The antibody fragment covered a mixed surface on a GIY-YIG domain-containing protein from Alphaproteobacteria: a patch of β-strands, the flanking helices and the loops between them. The heavy chain lay over the strands and helices, and the light chain met a lysine-bearing helical face. All structures and binding outcomes described here were computed rather than measured.

Target sequence: MRQFYVYILAKHRHGALYIGVTNDLIRRVYEHREGLAPGFTKWQGIKQLVYYEQHATAATAIQREKTMKGWPRAWKIQTIEELNPTWTDLYEEICR

Starting antibody sequences: VH: EVQLQESGTELVKPGASVKISCKASGYISSENLAHWVKQRPEQGLEWIGYILQDVGETKYNEKFKVKATLTADQSSSTAYMQLNSLTSEDSAVYFCKRQELHDSAIEYWGQGTTLTVSS VL: DIELTQSPSSLSASLGGKVTITCKASQDVNNNIGWYQHKPGKGPRLLIHYASNLQPGIPSRFRGSGSGRDYSFSISNLEGGDIATYYCLQDFDGETFGGGTKLEIK

This is the structural model for those sequences.
Amino acid sequence: MRQFYVYILAKHRHGALYIGVTNDLIRRVYEHREGLAPGFTKWQGIKQLVYYEQHATAATAIQREKTMKGWPRAWKIQTIEELNPTWTDLYEEICR
Amino acid sequence: EVQLQESGTELVKPGASVKISCKASGYISSENLAHWVKQRPEQGLEWIGYILQDVGETKYNEKFKVKATLTADQSSSTAYMQLNSLTSEDSAVYFCKRQELHDSAIEYWGQGTTLTVSS
Amino acid sequence: DIELTQSPSSLSASLGGKVTITCKASQDVNNNIGWYQHKPGKGPRLLIHYASNLQPGIPSRFRGSGSGRDYSFSISNLEGGDIATYYCLQDFDGETFGGGTKLEIK
């Protein structure tokens, strides 16, 4: 059964944020970290995984990402900090 | 550099079915969405639905849920749409749009497939 | 389903002028509005994503704005190449196109 993820990358604590969706979180975050993903995160150097959540379907993940994208920045930060108050890069954790 | 090749012009009889295709070449993620869009003169554009290429999950416009069946072949990066029980109302140009799951601003369009349902 | 009401259905304007097209959604779409240009014999071309973000290579004389249910799109310094039909699209829940606006330049 495939899982889908909505995730947030940050440049640093309280830095530039990117919200994405993927069906392979480890591969997708690796691509961002290594500069292999074309687009905004590469140009801005946004590489640290600071938040993620699981979804059973692509449709729910897509809707969630679109909802979160419209949030005020403060709500995005609150969401990160409820799970990850220190803004630790979660990449090694998801690779275990 | 991503290019989409759609089926060519199709001429079909009422009551038949047709299956049209959209093959992607170049770099595109396996987790792309293949959307289909109907364009009739005077009717504008209508979204039919999408299929997620790598897992086959679909979402349909309710108007088209019985009319259209979306499938995909990951190994050839080809998306398909089957249209059933054709009538003259199905005569249209059908566009394929491929969109990256990770970034909806990244999209590519095919040239369109012209379908004519002759009585 | 989310409906989009696009106005006007047609426009006529002069070279160098400015036009504005509106799109009203039946519910809040959270800035998930795109604006497309469609010319006969070609696929649609995305101009503006997420209500106001210009796509790469699109001149800044194309602009989008709005929030909630109410969105606008404008073209300044009109050129002959802008003759087309323009559509708004919501992509918050599935996709829905507006009815389109046919632009003529005289």

Residues were numbered sequentially along each chain, not by an antibody numbering scheme. Each mutant was compared with the parent sequence, meaning the best design up to that point.

The first mutant, carrying heavy L33W and light Y50W, was predicted to bind far more loosely. Heavy W33, in CDR-H1, still lay against target I62, while light W50, in CDR-L2, kept target K69 and added G70. However, heavy L101 lost target T22, suggesting that the extra bulk disturbed neighbouring packing.

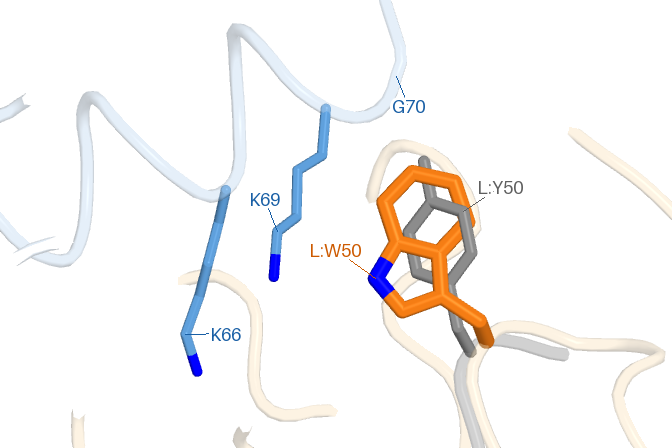
Light Y50W near target K66, K69 and G70, with the old side chain gray, the new one orange and target residues blue. Here and below, any dashes link polar atoms that lie close in one sampled model; the text counts only contacts that most of the models share.

With heavy D54E and E57Q, both in CDR-H2, the antibody was expected to bind more avidly. The longer heavy E54 kept the hydrogen bond to target N23 and reached a salt bridge with R27. Heavy Q57 gave up a hydrogen bond to the target A59 backbone but kept one to A58 and packed against F4. The acid's added reach and the neutral amide's fit beside an aromatic ring may both have helped. This mutant became the parent sequence.

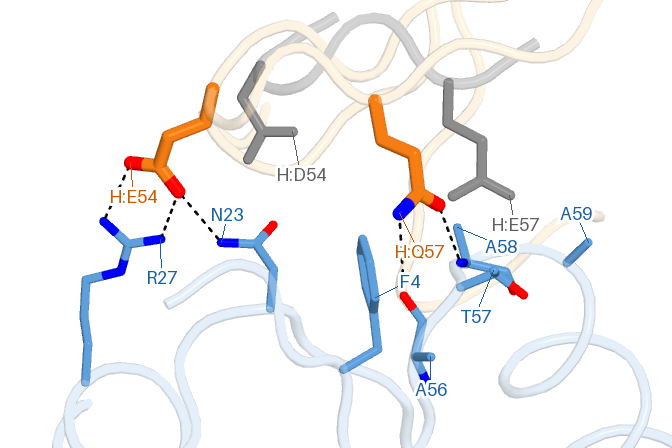
Heavy D54E and E57Q near target F4, N23, R27 and A58.

On the next prediction, heavy E31N and H102F would have left binding about the same. Heavy E31, in CDR-H1, had formed hydrogen bonds with target T22 and N23 and a salt bridge with R27, whereas N31 only grazed the surface. Heavy F102, in CDR-H3, rested against target R28 as histidine had. The contacts did not explain why the polar losses cost so little.

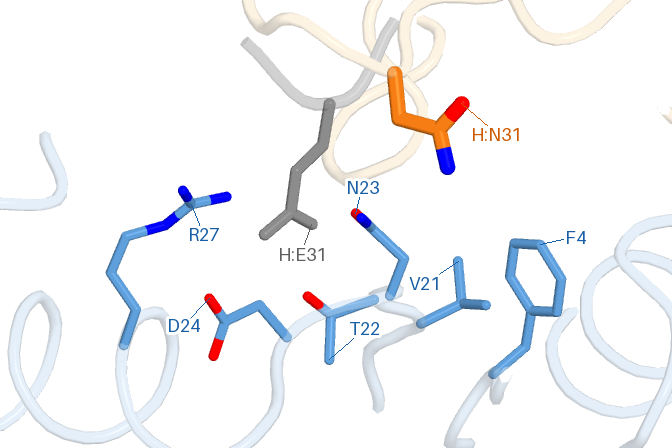
Heavy E31N near target T22, N23 and R27.

A mutant combining heavy E54D, Q57E and H102F with light F92Y was also predicted to bind much like the parent sequence. Heavy D54 paired with target R2 instead of R27, and heavy E57 lost target F4. Heavy F102 spread across target R28, H32, A37 and P38, while light Y92, in CDR-L3, packed on target K66. These gains may have offset the two reversions.

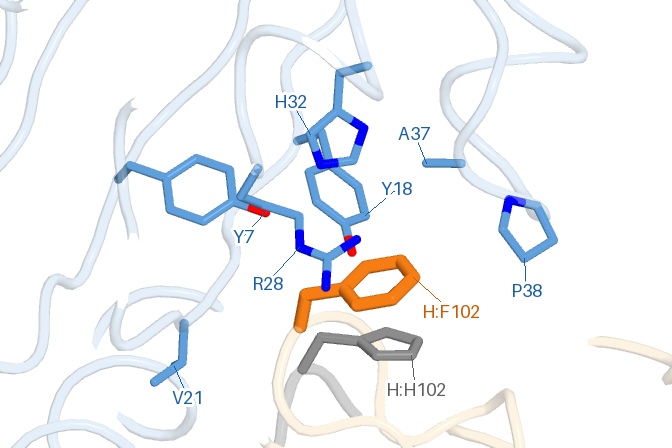
Heavy H102F near target R28, H32, A37 and P38.

With heavy Q57E and light N32D, the antibody was expected to bind less avidly. Heavy E57 again exchanged packing on target F4 for a hydrogen bond to the A59 backbone. Light D32, in CDR-L1, formed a salt bridge with target K69 but gave up the asparagine's contact with K66. An exposed ion pair competes with water, and this one may not have repaid the lost packing.

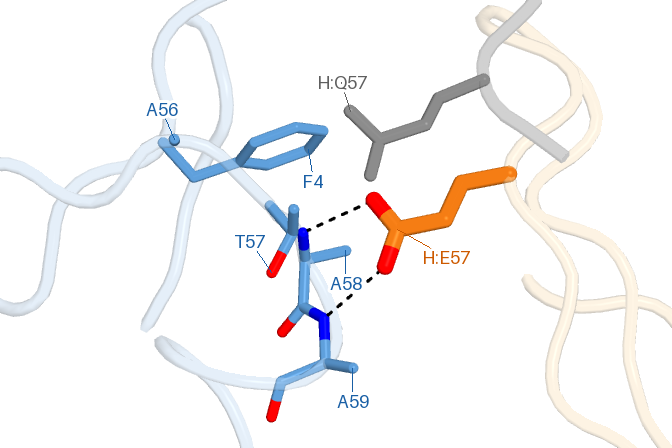
Heavy Q57E near target F4, T57, A58 and A59.

According to the model, heavy Y50I and L101P would have made binding far weaker. No reliable complex emerged. In the parent sequence, heavy Y50 in CDR-H2 only brushed target A58 and A59, but heavy L101 in CDR-H3 rested on target V21, T22 and I62. Proline could have both reduced this nonpolar contact and altered the loop's shape.

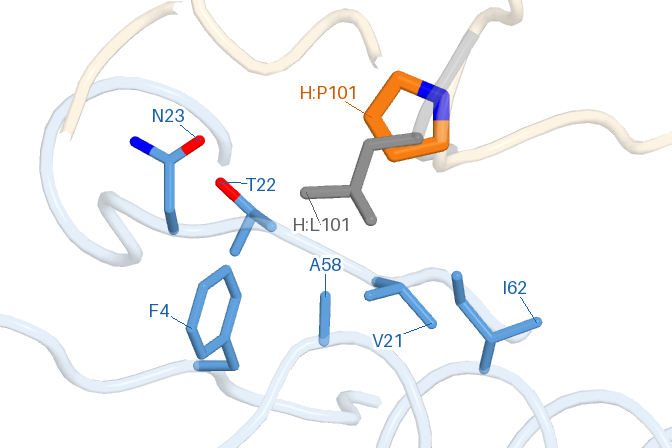
Heavy L101P, laid onto the earlier design's pose, near target V21, T22 and I62.

The mutant with heavy S30R and L101K was predicted to bind far more loosely, and its position on the target was again uncertain. Heavy S30 had lain at the edge of target R27, where another arginine might be repelled. Lysine at heavy 101 would have brought a charge to a largely nonpolar patch.

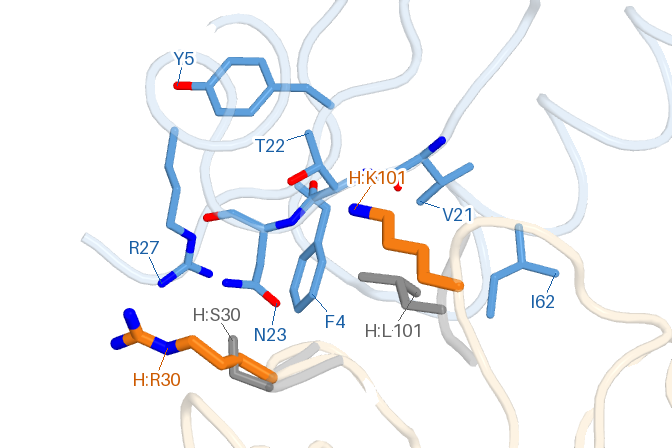
Heavy S30R and L101K, laid onto the earlier design's pose, near target V21, R27 and I62.

With heavy E31D, L52H and L101Y and light N32H, the antibody was expected to bind far less avidly. It could not be placed with confidence. The replacements shortened the acid facing target R27, made the contact with F4 and A58 more polar, and put rings beside I62 and K66. Every mutant lacking heavy L101 had fared poorly, hinting that a compact aliphatic side chain suited the site, although it was never replaced alone.

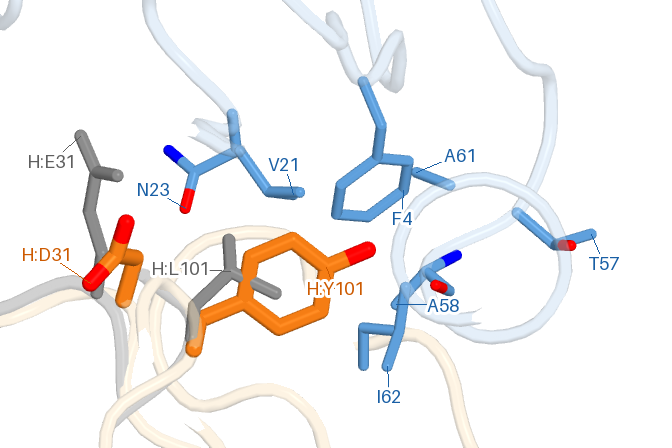
Heavy L101Y and E31D, laid onto the earlier design's pose, near target F4, V21, N23 and I62.

On the next prediction, heavy L52W and light Q55L would have made binding stronger. Leucine at heavy 52, in CDR-H2, had reached target F4 and A58. Tryptophan also covered target V21, T22, N23 and I62 and formed a hydrogen bond with N23, while heavy L33 and Y50 settled against I62. Light 55 had no steady target contact in either form, so the broad indole ring was the likelier cause, though it was not tested separately. Both replacements entered the parent sequence.

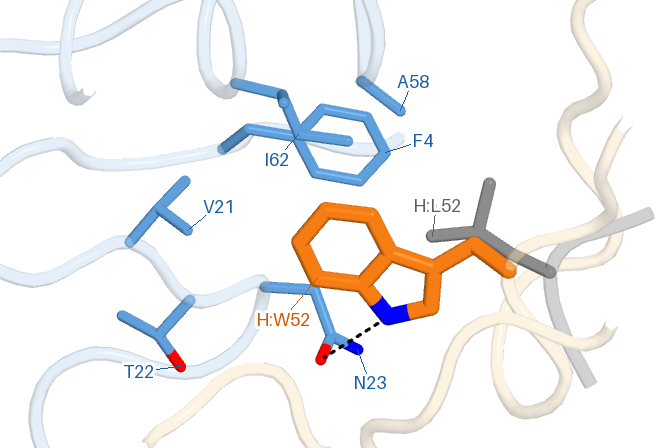
Heavy L52W near target F4, V21, T22, N23, A58 and I62.

A mutant carrying heavy S30D and W52K was predicted to bind far more loosely, with no dependable pose. Aspartate might have suited nearby target R27, but a slender, charged lysine was probably a poor substitute for the ring that had spanned target F4, V21 and I62.

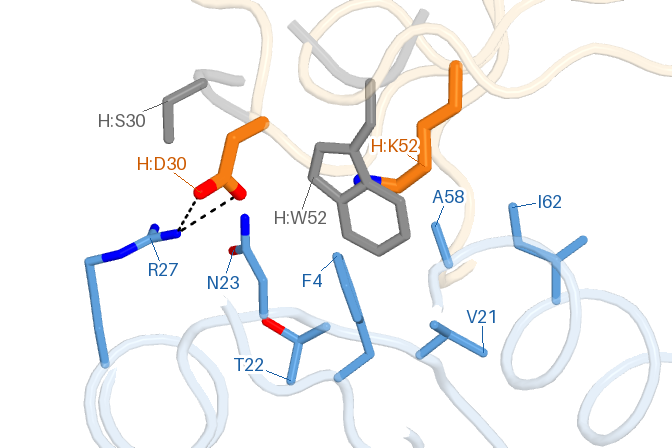
Heavy S30D and W52K near target F4, V21, R27 and I62.

With heavy W52L and H102F, the antibody was expected to bind less avidly. Heavy L52 retreated to target F4 and A58, and heavy L33 lost target I62. Heavy F102 packed on target R28, A37 and P38 but lacked the histidine's hydrogen bond to the P38 backbone. Since the earlier mutants containing this phenylalanine had been roughly neutral, the smaller residue at heavy 52 was the more probable cause.

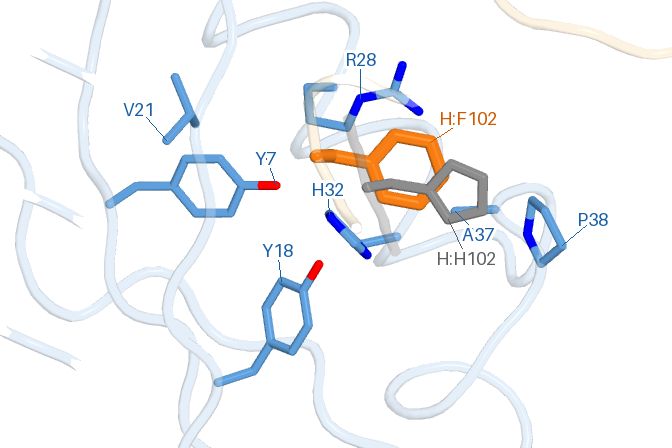
Heavy H102F near target R28, A37 and P38.

According to the model, heavy V55E and light F92Y would have made binding weaker. Heavy E55, in CDR-H2, kept the valine's contacts with target R2, F4 and N23, adding a salt bridge to R2 and a hydrogen bond to N23. Light Y92 added hydrogen bonds to target Q63 and T67. These gains did not account for the outcome, though heavy W52 lost target V21, and shielding a carboxylate from water beside F4 may have been costly.

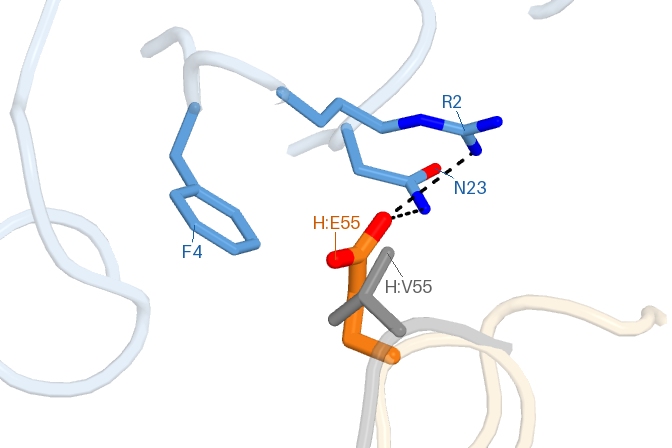
Heavy V55E near target R2, F4 and N23.

The mutant with heavy W52L and V55E was predicted to bind far more loosely. The leucine again covered less of the target, heavy L33 and Y50 both lost target I62, and heavy E55 formed no salt bridge with target R2. The decline exceeded that seen when W52L accompanied H102F, consistent with glutamate being a liability at heavy 55.

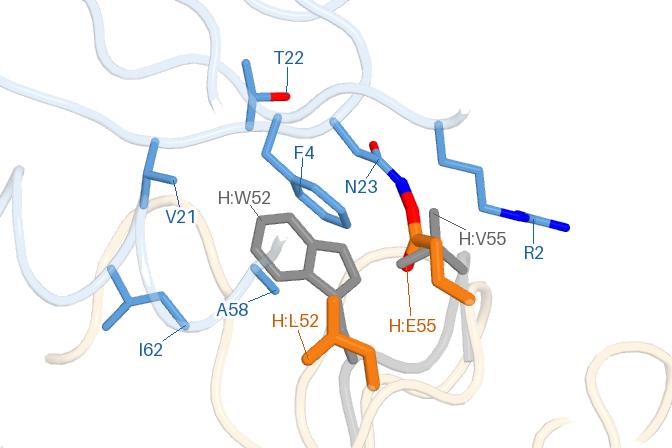
Heavy W52L and V55E near target R2, F4, N23 and I62.

With heavy S30N and Y50Q and light D91N and F92N, the antibody was expected to bind far less avidly. Heavy N30 gained contact with target R27, but heavy Q50 lost target I62. In CDR-L3, light N91 kept its backbone hydrogen bond to target K66 but could not form the salt bridge, and light N92 scarcely reached target Q63 or K66. Losing ring packing and charge pairing together probably outweighed the small gain.

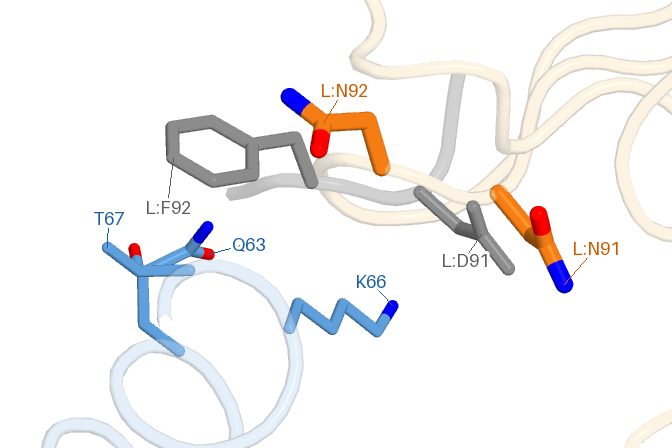
Light D91N and F92N near target Q63, K66 and T67.

On the next prediction, heavy Q99E and S104R with light F92Y and E95D would have made binding stronger. Heavy S104, in CDR-H3, had made no steady contact, whereas arginine reached a salt bridge with target E65, despite lying close to the like-charged K66. Light Y92 kept its ring against target K66 and formed hydrogen bonds with Q63 through its backbone and with T67. Heavy 99 and light 95 remained out of steady contact. Tyrosine at light 92 had not brought an improvement in earlier combinations, so the arginine may have mattered more. All four replacements joined the parent sequence.

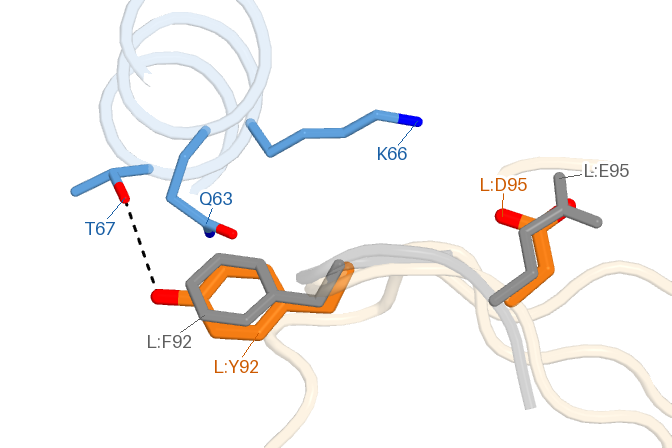
Light F92Y and E95D near target Q63, K66 and T67.

A mutant carrying heavy D103V and I106L, both in CDR-H3, was predicted to bind more loosely. Valine could not reproduce the hydrogen bond from heavy D103 to the target F40 backbone, and heavy L106 lost a marginal contact with target P38 and G39. Heavy E31 also parted from target N23 and R27, suggesting that the disturbance spread beyond the loop.

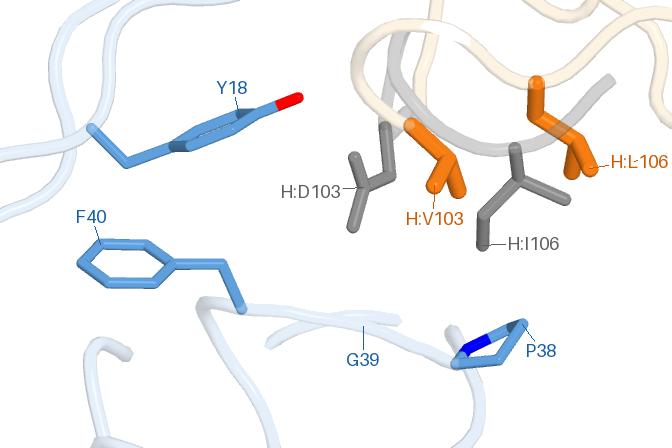
Heavy D103V and I106L near target P38, G39 and F40.

With light Y92Q and D93S, the antibody was expected to bind far less avidly. Light Q92 retained a hydrogen bond to target T67 but lost the packing on K66 and the backbone hydrogen bond to Q63. Light 93 remained peripheral, and heavy E31 again lost target N23 and R27. As with asparagine at light 92, an amide seemed unable to stand in for a ring lying along the lysine's hydrocarbon stem.

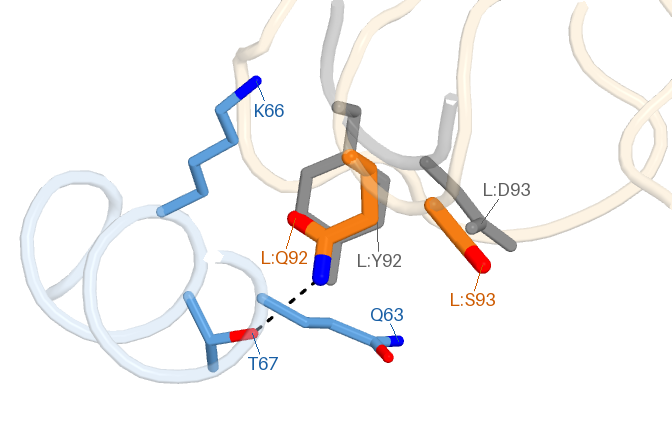
Light Y92Q and D93S near target Q63, K66 and T67.

According to the model, heavy Q57E and R104S would have made binding far weaker. Heavy E57 lost the hydrogen bond to the target A58 backbone, and heavy S104 could not reach target E65. The antibody shifted on the target, and a new salt bridge between heavy E99 and target K66 apparently did not compensate. The result supported a role for the arginine without separating it from that of the glutamine.

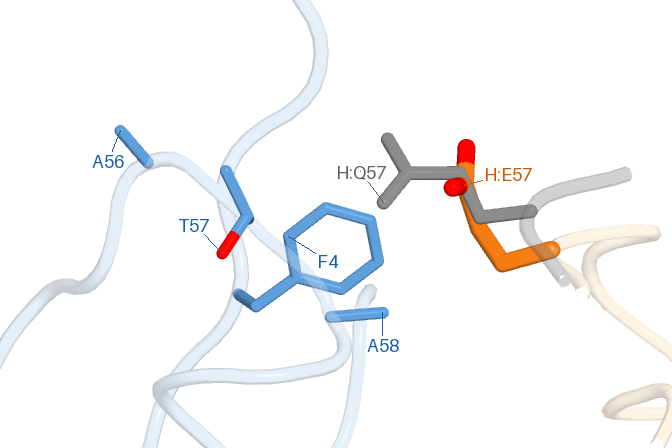
Heavy Q57E near target F4, T57 and A58.

The best design thus carried heavy L52W, D54E, E57Q, Q99E and S104R, and light Q55L, F92Y and E95D. Its interface was modelled with confidence, and it was predicted to bind far better than the starting antibody.

Final antibody sequences: VH: EVQLQESGTELVKPGASVKISCKASGYISSENLAHWVKQRPEQGLEWIGYIWQEVGQTKYNEKFKVKATLTADQSSSTAYMQLNSLTSEDSAVYFCKREELHDRAIEYWGQGTTLTVSS VL: DIELTQSPSSLSASLGGKVTITCKASQDVNNNIGWYQHKPGKGPRLLIHYASNLLPGIPSRFRGSGSGRDYSFSISNLEGGDIATYYCLQDYDGDTFGGGTKLEIK

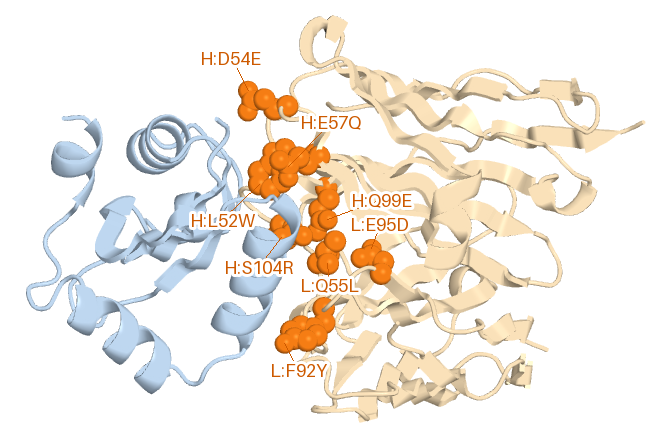
The whole final complex, with the target pale blue, the antibody pale orange and side chains differing from the start shown as orange spheres.

The predictions favored a broad aromatic side chain at heavy 52, covering target F4, V21, A58 and I62, supported by heavy L33, Y50 and V55. They also favored keeping heavy L101, although it made no steady contact in the final model. Around this centre, the preferred design placed glutamates at heavy 31 and 54 toward target N23 and R27, neutral glutamine at heavy 57, aspartate at heavy 103 toward the target F40 backbone, and arginine at heavy 104 toward target E65. Target K66 appeared best served by an acid at light 91 and an aromatic ring at light 92.

The combinations to avoid, on these predictions, put charges at heavy 52, 55 or 101, amides at light 92, or tryptophans at heavy 33 and light 50 together. Because replacements were always made in groups, these individual preferences remained inferences. In general, added salt bridges appeared useful only when the packing around them was preserved.